# A minibinder on the nucleotide-free face of a model: helix packing against a flavin reductase*The title above is a slip, since nothing here concerns nucleotides. The document starts below.*

# Three helices on a flavin reductase: a minibinder, substitution by substitution

The surface we start from is a greasy ridge with charge around its edges. It belongs to a flavin reductase from Alcaligenaceae, and the binder that covers it is a minibinder of 75 residues. Every structure and every outcome in this talk was computed, none was measured, and whether any of these designs really binds is unknown.

The target's sequence: MDKIKDAVDRAAFLEAMRCAVSSVTVVTTDGPAGRAGLTISAMCSLSADPPAVLVCINRLSPVLGIIQANGNFCVNLLGLEHRKVADVFAGRIPALRNDRFACAQWERGATGAPALVDALTALDCELVSHTSFASHEVLIGRVVDLRMRHQDPLIYVDRSYYGVGLRVDTEGATQ

The starting binder's sequence: DDDDDDDDDDNEAQRSILERIKDALEYYLSPEGAPKFSPAELAEFKKAYKIVKDALDSDDDDYPAALDELMERFQ

This is the structural model for those sequences.
Amino acid sequence: MDKIKDAVDRAAFLEAMRCAVSSVTVVTTDGPAGRAGLTISAMCSLSADPPAVLVCINRLSPVLGIIQANGNFCVNLLGLEHRKVADVFAGRIPALRNDRFACAQWERGATGAPALVDALTALDCELVSHTSFASHEVLIGRVVDLRMRHQDPLIYVDRSYYGVGLRVDTEGATQ
Amino acid sequence: DDDDDDDDDDNEAQRSILERIKDALEYYLSPEGAPKFSPAELAEFKKAYKIVKDALDSDDDDYPAALDELMERFQ
């Protein structure tokens, strides 16, 4: 098998990733190592049976170590009204650095992880495995409980926050 | 009965997190780890290493500021 060429240029890769559309989430945890959270767009549904998701967290994020020690995390998918929550948990609001959870209302989930009360969905997860690759850890969570509040999702694309645009295919769908 | 135990626990936990990040960065920047990363990633790791080292070596124990900056860089 011929060896694959070296990886693409980093700047070119980052430019291409501006085109990728992502949900905006806040991943939260609480337990023996304390309460913490981090704004993440690297989240993916993994399996429906069993129900599972994955998230990718930079190994230099302080929150990664806390999640691993607690053994839990909640994936809080954000709605349009949660733009400030996203900024707070991305570390962009210095006034709240000592209590980032003060920006919203949270309830203790079944795993102990904080669930955003009015999240688009909150997926309460038991951490069941994690794998390192380069600068990131892939965390797999088994979803043990969830809540939903139907609303417009907060979208991340082209380094900016958006809402959902025009629906482009209604064939076979109900309104 | 003043209860300052929460502040002391926070500092100890925050320092522990910074120490673990320092250890990861030392591996990333080592001869064994560095070949796994691009020059641009290594440059970011060097910046992060300075932030962590400055906080851990500082007399004022301003760990929240360092943690906030790491959060912003590596979200």

At the middle of the ridge sat the target's L60 and P62, with V63 and I66 beside them. Arginines ringed it: R10, R59, R97 and R100. In the starting model, the binder's helix 1 laid I17, I21, L25 and Y28 along the ridge. Helix 2 brought F45 to L60 and A40 to R10. Helix 3 added L67, L70 and M71 around P62, while its D68 paired with R97 and R100. Each mutant below was compared with the template, meaning the best design up to that point.

1. The first mutant carried A24V, in helix 1. It was predicted to associate with the target more readily than the template. A24 had made no lasting contact with the target, whereas V24 rested against the target's R59 and L60. The binder's Y28 also gained a hydrogen bond to the backbone of the target's A134. A likely reason is that valine's larger nonpolar side chain covered more of L60. V24 went into the template.

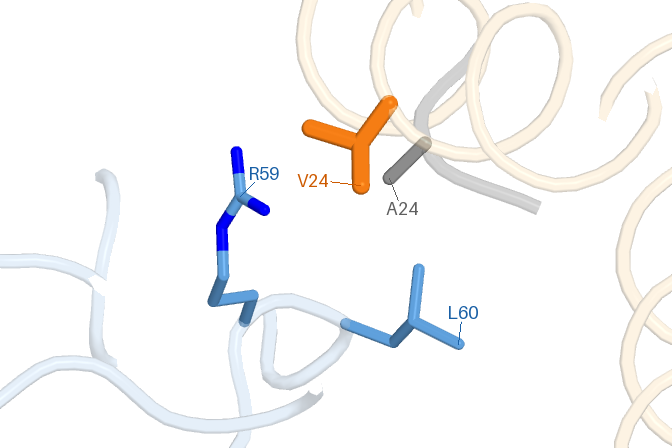
Close-up of A24V, with the old side chain in gray, the new one in orange and the target's R59 and L60 in blue. These views use one predicted model apiece and draw its polar contacts as dashes; the text follows the consensus of the predictions, so the two can differ.

2. The next mutant carried Y28H, one turn further along helix 1. With histidine in place, the modelled complex was no different in strength. Y28 had lain against the target's L60 and hydrogen-bonded to the backbone of A134. H28 kept only a light touch on L60. The contacts alone would suggest a loss, so they don't explain the tie. The template kept Y28.

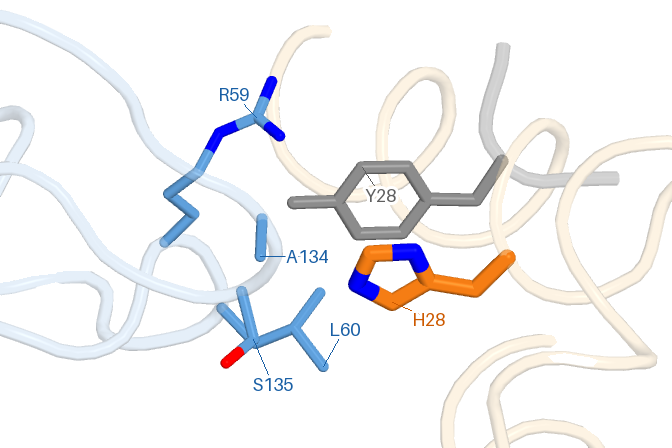
Close-up of Y28H beside the target's R59, L60, A134 and S135.

3. This mutant carried K36N, in the loop between helices 1 and 2. The model had the substitution strengthening the interface with the target. Yet neither K36 nor N36 made a lasting contact there, and Y28 lost its hydrogen bond to the backbone of the target's A134. Nothing in the contacts accounts for the gain. N36 joined the template.

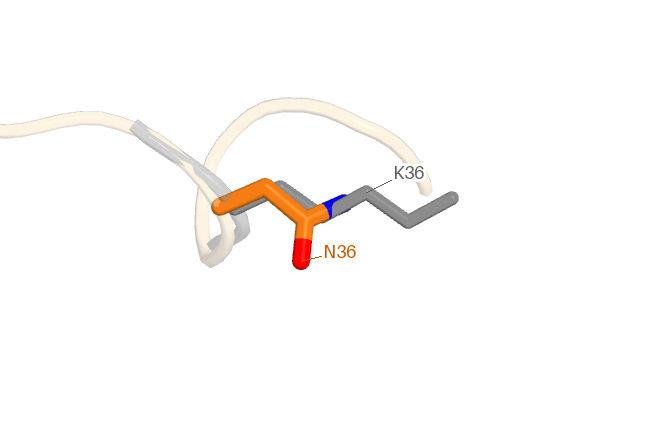
Close-up of K36N, with the old binder laid onto the new pose and no target residue close enough to be drawn.

4. Here the substitution was A13V, near the start of helix 1. The mutant was predicted to engage the target more strongly than the template did. A13 had reached nothing on the target, while V13 met the target's A33. The added nonpolar bulk probably extended the greasy contact at this end of the helix. V13 was carried forward.

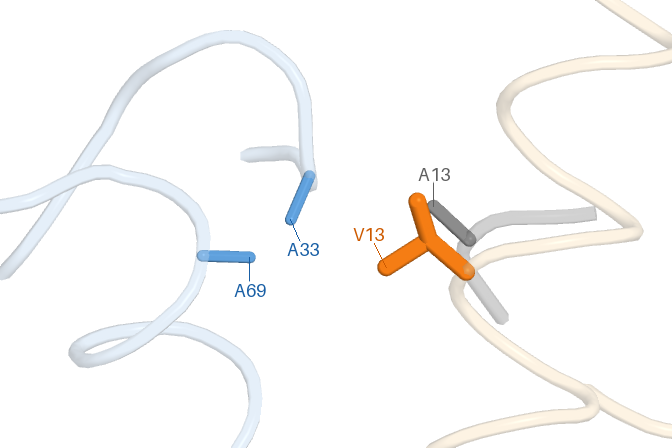
Close-up of A13V near the target's A33 and A69.

5. Three substitutions came together in this mutant: R20A and Y28E in helix 1, and M71I in helix 3. Once they were introduced, the predicted interaction weakened greatly. R20 had hydrogen-bonded to the backbone of the target's R59 and lain along L64, and A20 did neither. E28 only grazed L60, where Y28 had rested firmly. I71 kept M71's contacts with P62 and V63. The losses at 20 and 28 may both have mattered, but this mutant can't separate them. The template stayed as it was.

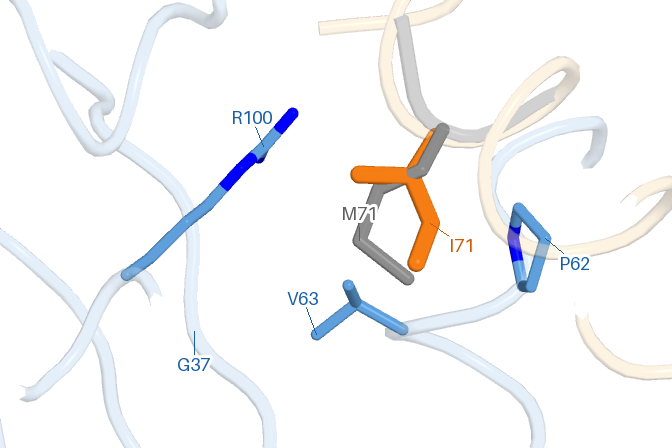
Close-up of M71I among the target's G37, P62, V63 and R100.

6. The sixth mutant carried F45Y, in helix 2. Its computed affinity for the target held steady. F45 and Y45 both lay against the target's L60. Tyrosine keeps the aromatic ring and adds a hydroxyl, which seems to have been tolerated here. F45 remained in the template.

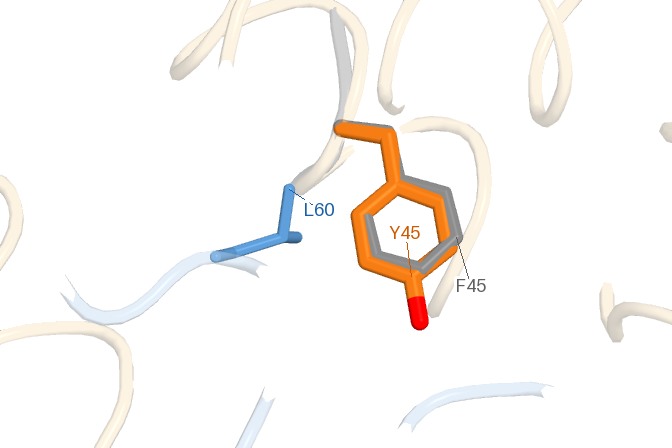
Close-up of F45Y against the target's L60.

7. This mutant combined I17L in helix 1 with D68Q and M71E in helix 3. It was predicted to associate with the target more readily than the template. L17 kept the target's G65 and I66 but gave up P62. Q68 hydrogen-bonded to the backbone of R97 and to the side chains of R97 and N98, where D68 had only brushed N98. E71 kept P62 and V63 and formed a salt bridge with R100. Elsewhere, the binder's R20 gained a hydrogen bond to the backbone of S61, and its E72 lost contact with R97. The new polar contacts may have helped, though no single substitution can take the credit. All three were carried forward.

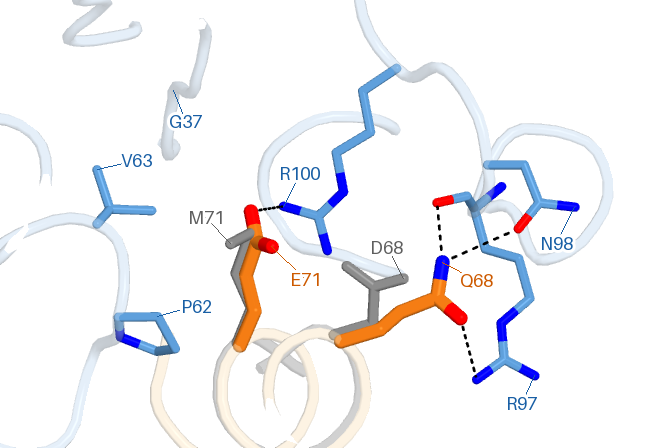
Close-up of M71E and D68Q near the target's G37, P62, V63, R97, N98 and R100.

8. Two neighbours in helix 1 changed together, Y27E and Y28F. With both introduced, the modelled complex was tighter. Y27 had made no lasting contact, and E27 formed a salt bridge with the target's R59. F28 reached R59, L60, A134 and S135, where Y28 had met only L60. Opposite charges at 27 and wider nonpolar contact at 28 are both plausible reasons, and they weren't separated. The template took up both.

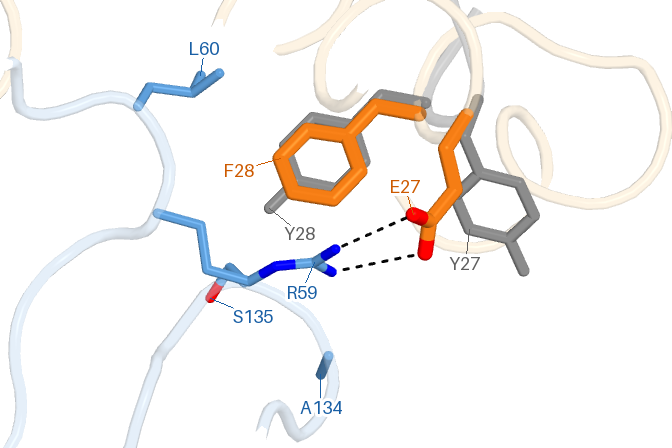
Close-up of Y28F and Y27E beside the target's R59, L60, A134 and S135.

9. The ninth mutant carried F28H alone. The model left the interface with the target intact. H28 kept L60 but gave up F28's contacts with the target's R59, A134 and S135. Those wider contacts therefore appear to have added little by themselves. F28 stayed in the template.

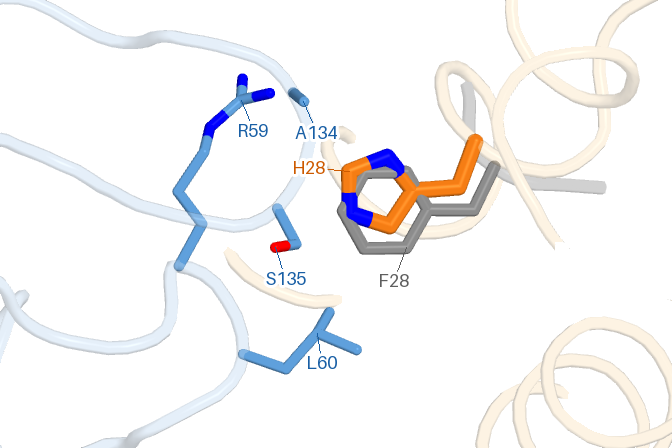
Close-up of F28H beside the target's R59, L60, A134 and S135.

10. This mutant brought together E27K in helix 1, Q68S in helix 3 and F74S in the loop after it. It was predicted to engage the target less strongly than the template did. K27 put a positive charge near the target's R59, in place of a salt bridge. S68 lost Q68's hydrogen bonds to the backbone of R97 and to N98. S74 still touched N58 and L60, added S61, and hydrogen-bonded to N58 through its own backbone. E71 exchanged its salt bridge with R100 and its contact with V63 for a hydrogen bond to S61. Charge repulsion at 27 may have contributed, but the three weren't separated. The template was unchanged.

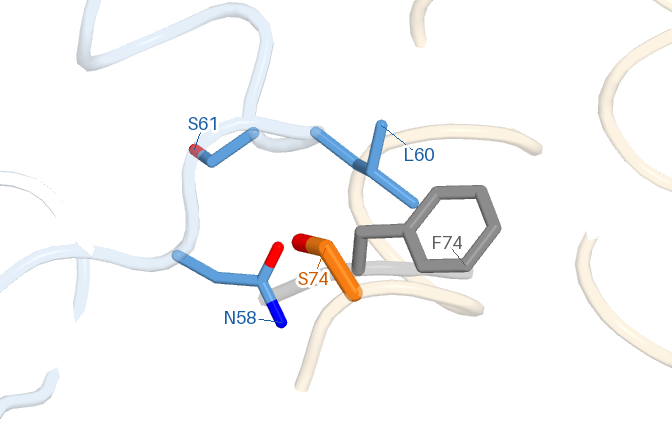
Close-up of F74S near the target's N58, L60 and S61.

11. Here the substitution was D5P, near the binder's N-terminus. The predicted interaction with the target persisted unaltered. Neither residue made a lasting contact with the target. The binder's Q75 lost its hydrogen bond to the backbone of A90, with no visible cost. D5 stayed.

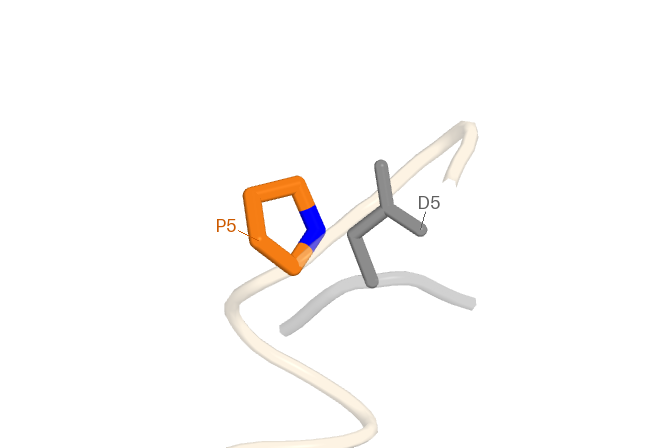
Close-up of D5P, where no target residue is close enough to be drawn.

12. The next mutant carried I21Y, in the middle of helix 1. Its computed affinity for the target fell sharply. I21 had rested on the target's L60 and P62, and Y21 kept only L60. Other contacts went too: F28 with A134, L67 with P62, and Q68 with the backbone of R97. The larger, more polar tyrosine probably fitted poorly at this nonpolar spot. I21 was retained.

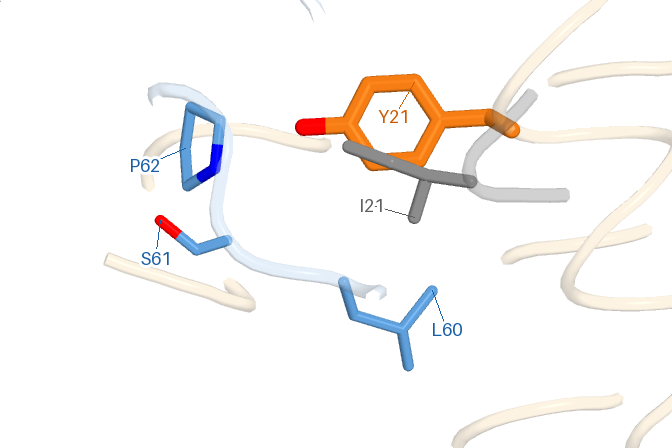
Close-up of I21Y near the target's L60, S61 and P62.

13. Position 24 came up again, this time as V24L. The mutant was predicted to associate with the target less readily than the template. L24 kept the target's R59 but lost L60. The salt bridges from E27 to R59 and from E41 to R10 disappeared, as did F28's contact with A134, while F37 gained A134. Leucine's extra size may have been too much here. V24 stayed in the template.

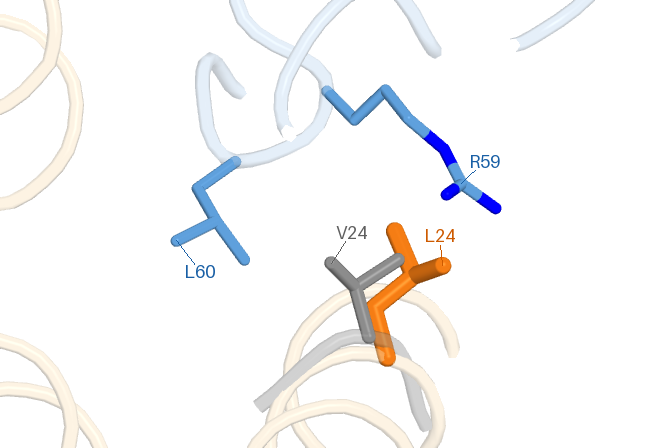
Close-up of V24L beside the target's R59 and L60.

14. This mutant paired E27K in helix 1 with L67A in helix 3. With both in place, the modelled complex was far weaker. K27 again set positive charge near the target's R59. A67 still met P62, but with a much smaller side chain, and Q68 lost its hydrogen bond to N98. Repulsion and lost nonpolar bulk are both reasonable suspects, and their shares are unknown. Neither was kept.

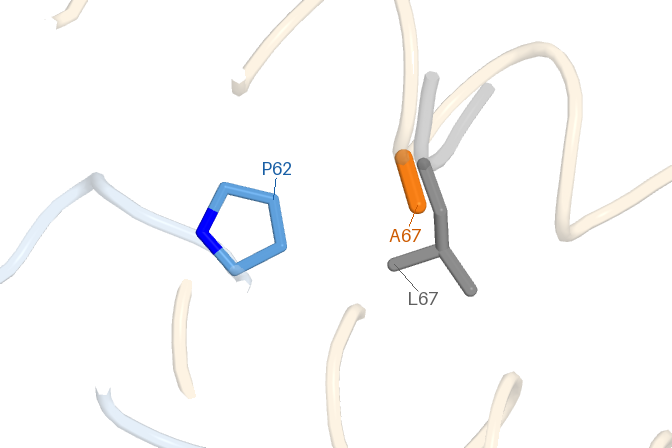
Close-up of L67A against the target's P62.

15. F28M in helix 1 came with E71G in helix 3. The model left the interface with the target intact. M28 held on to R59, L60 and S135, losing only A134. G71 lost the salt bridge with the target's R100 and kept little more than a brush with P62. F37 gained A134, and Q75 gained a hydrogen bond to the backbone of F89. These gains may have offset the losses. The template kept F28 and E71.

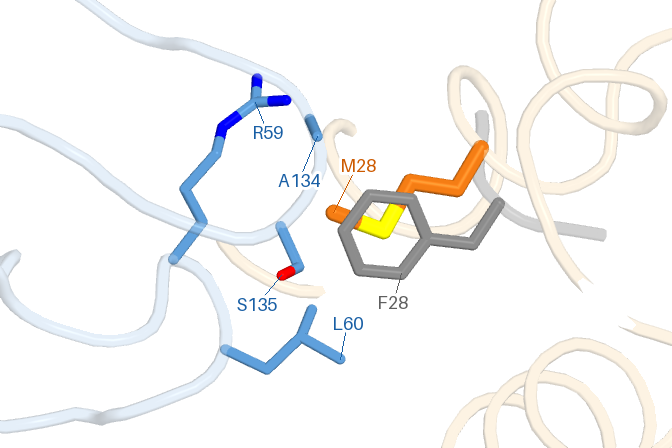
Close-up of F28M beside the target's R59, L60, A134 and S135.

16. Three substitutions arrived together: V13P in helix 1, F45S in helix 2 and E71Y in helix 3. The mutant was predicted to engage the target less strongly than the template did. P13 lost the target's A33, and S45 lost L60. Y71 kept P62, V63 and R100 and hydrogen-bonded to the backbone of G37 and F89, though without the salt bridge. Q68 and Q75 lost hydrogen bonds to N98 and to the backbone of A90. The missing nonpolar contacts at 13 and 45 may explain the drop, but the mutant can't apportion it. The template stood.

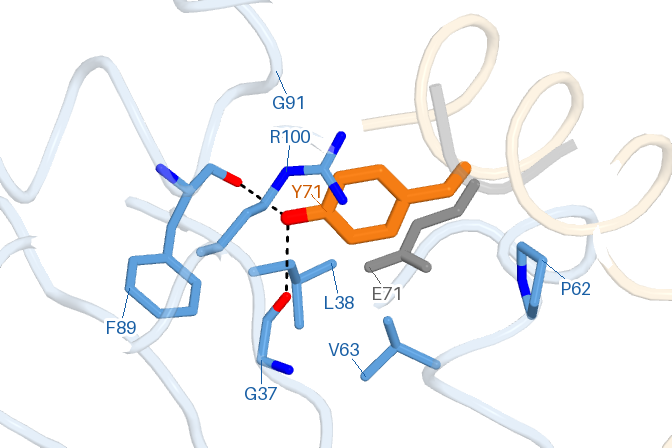
Close-up of E71Y among the target's G37, L38, P62, V63, F89, G91 and R100.

17. This mutant joined L17I in helix 1 to E41Y in helix 2. Once they were introduced, the predicted interaction with the target weakened. I17 regained P62 but lost G65, keeping I66. Y41 made no lasting contact, where E41 had held a salt bridge with the target's R10. Q75 also lost its hydrogen bond to the backbone of A90. Losing the charge pair is a plausible cause, though position 17 changed as well. L17 and E41 stayed.

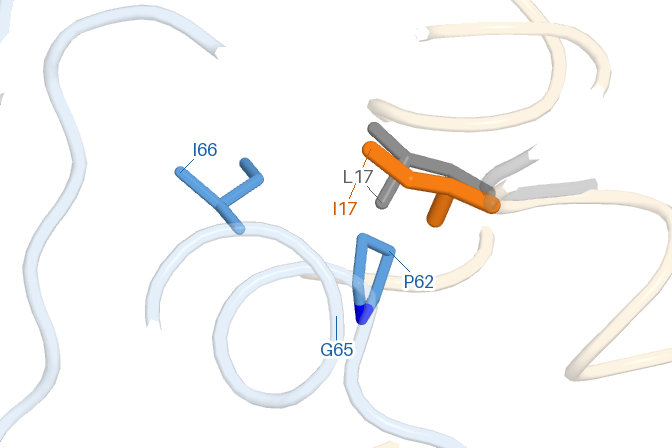
Close-up of L17I near the target's P62, G65 and I66.

18. The last mutant carried Q75N, at the binder's C-terminus. Its computed affinity for the target held steady. Q75 had touched A90 and hydrogen-bonded to its backbone. N75 turned instead to the target's L38 and S61, and E71 lost its contact with V63. One set of contacts seems to have stood in for the other. Q75 remained.

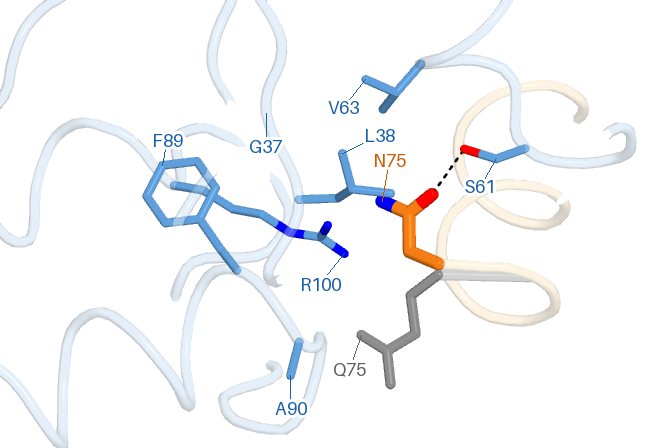
Close-up of Q75N near the target's G37, L38, S61, V63, F89, A90 and R100.

The best design overall was therefore the template formed at the eighth mutant. It differs from the start by A13V, I17L, A24V, Y27E, Y28F, K36N, D68Q and M71E, and was predicted to bind far better than the start.

The final binder's sequence: DDDDDDDDDDNEVQRSLLERIKDVLEEFLSPEGAPNFSPAELAEFKKAYKIVKDALDSDDDDYPAALQELEERFQ

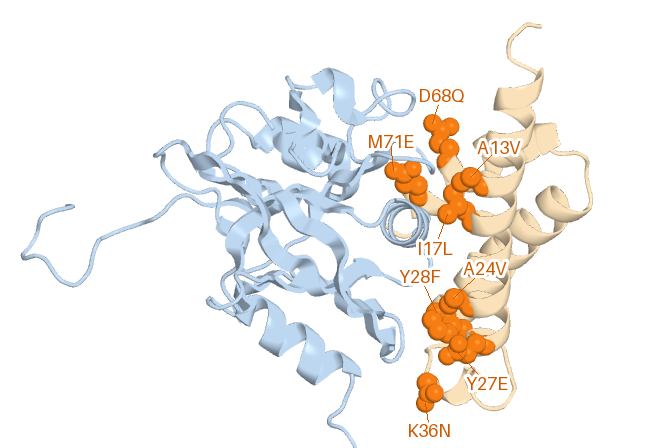
The whole final complex, with the target in pale blue, the binder in pale orange and the side chains that differ from the start as orange spheres.

What does this target want from a binder? The predictions favor a snug nonpolar core on L60 and P62. The binder's I21 is the clearest case, since tyrosine there was costly by itself. At 24, valine did better than either alanine or leucine, so moderate size looks best. Valine also improved on alanine at 13, against A33. At 45, phenylalanine and tyrosine served equally, while serine appeared only in a weaker combination. L67 is worth keeping, though its trimming to alanine was never tested alone.

Around that core, the predictions favor side chains that answer the target's arginines. Glutamate at 27 faces R59 and at 41 faces R10. Lysine at 27 is best avoided: it appeared in two weaker mutants, always with other changes. R20 and Q68 offer useful hydrogen bonds, but neither was isolated. E71 came in with a gain, yet glycine there, alongside F28M, cost nothing overall, so its salt bridge with R100 may be dispensable.

Some positions are forgiving. Position 28 accepted tyrosine, histidine and phenylalanine, and methionine in a pair; glutamate there appeared only in a much weaker combination. Position 75 took glutamine or asparagine, and position 5 took proline. Asparagine at 36 was favored over lysine for reasons the contacts don't show, a reminder that a contact list is only part of the account.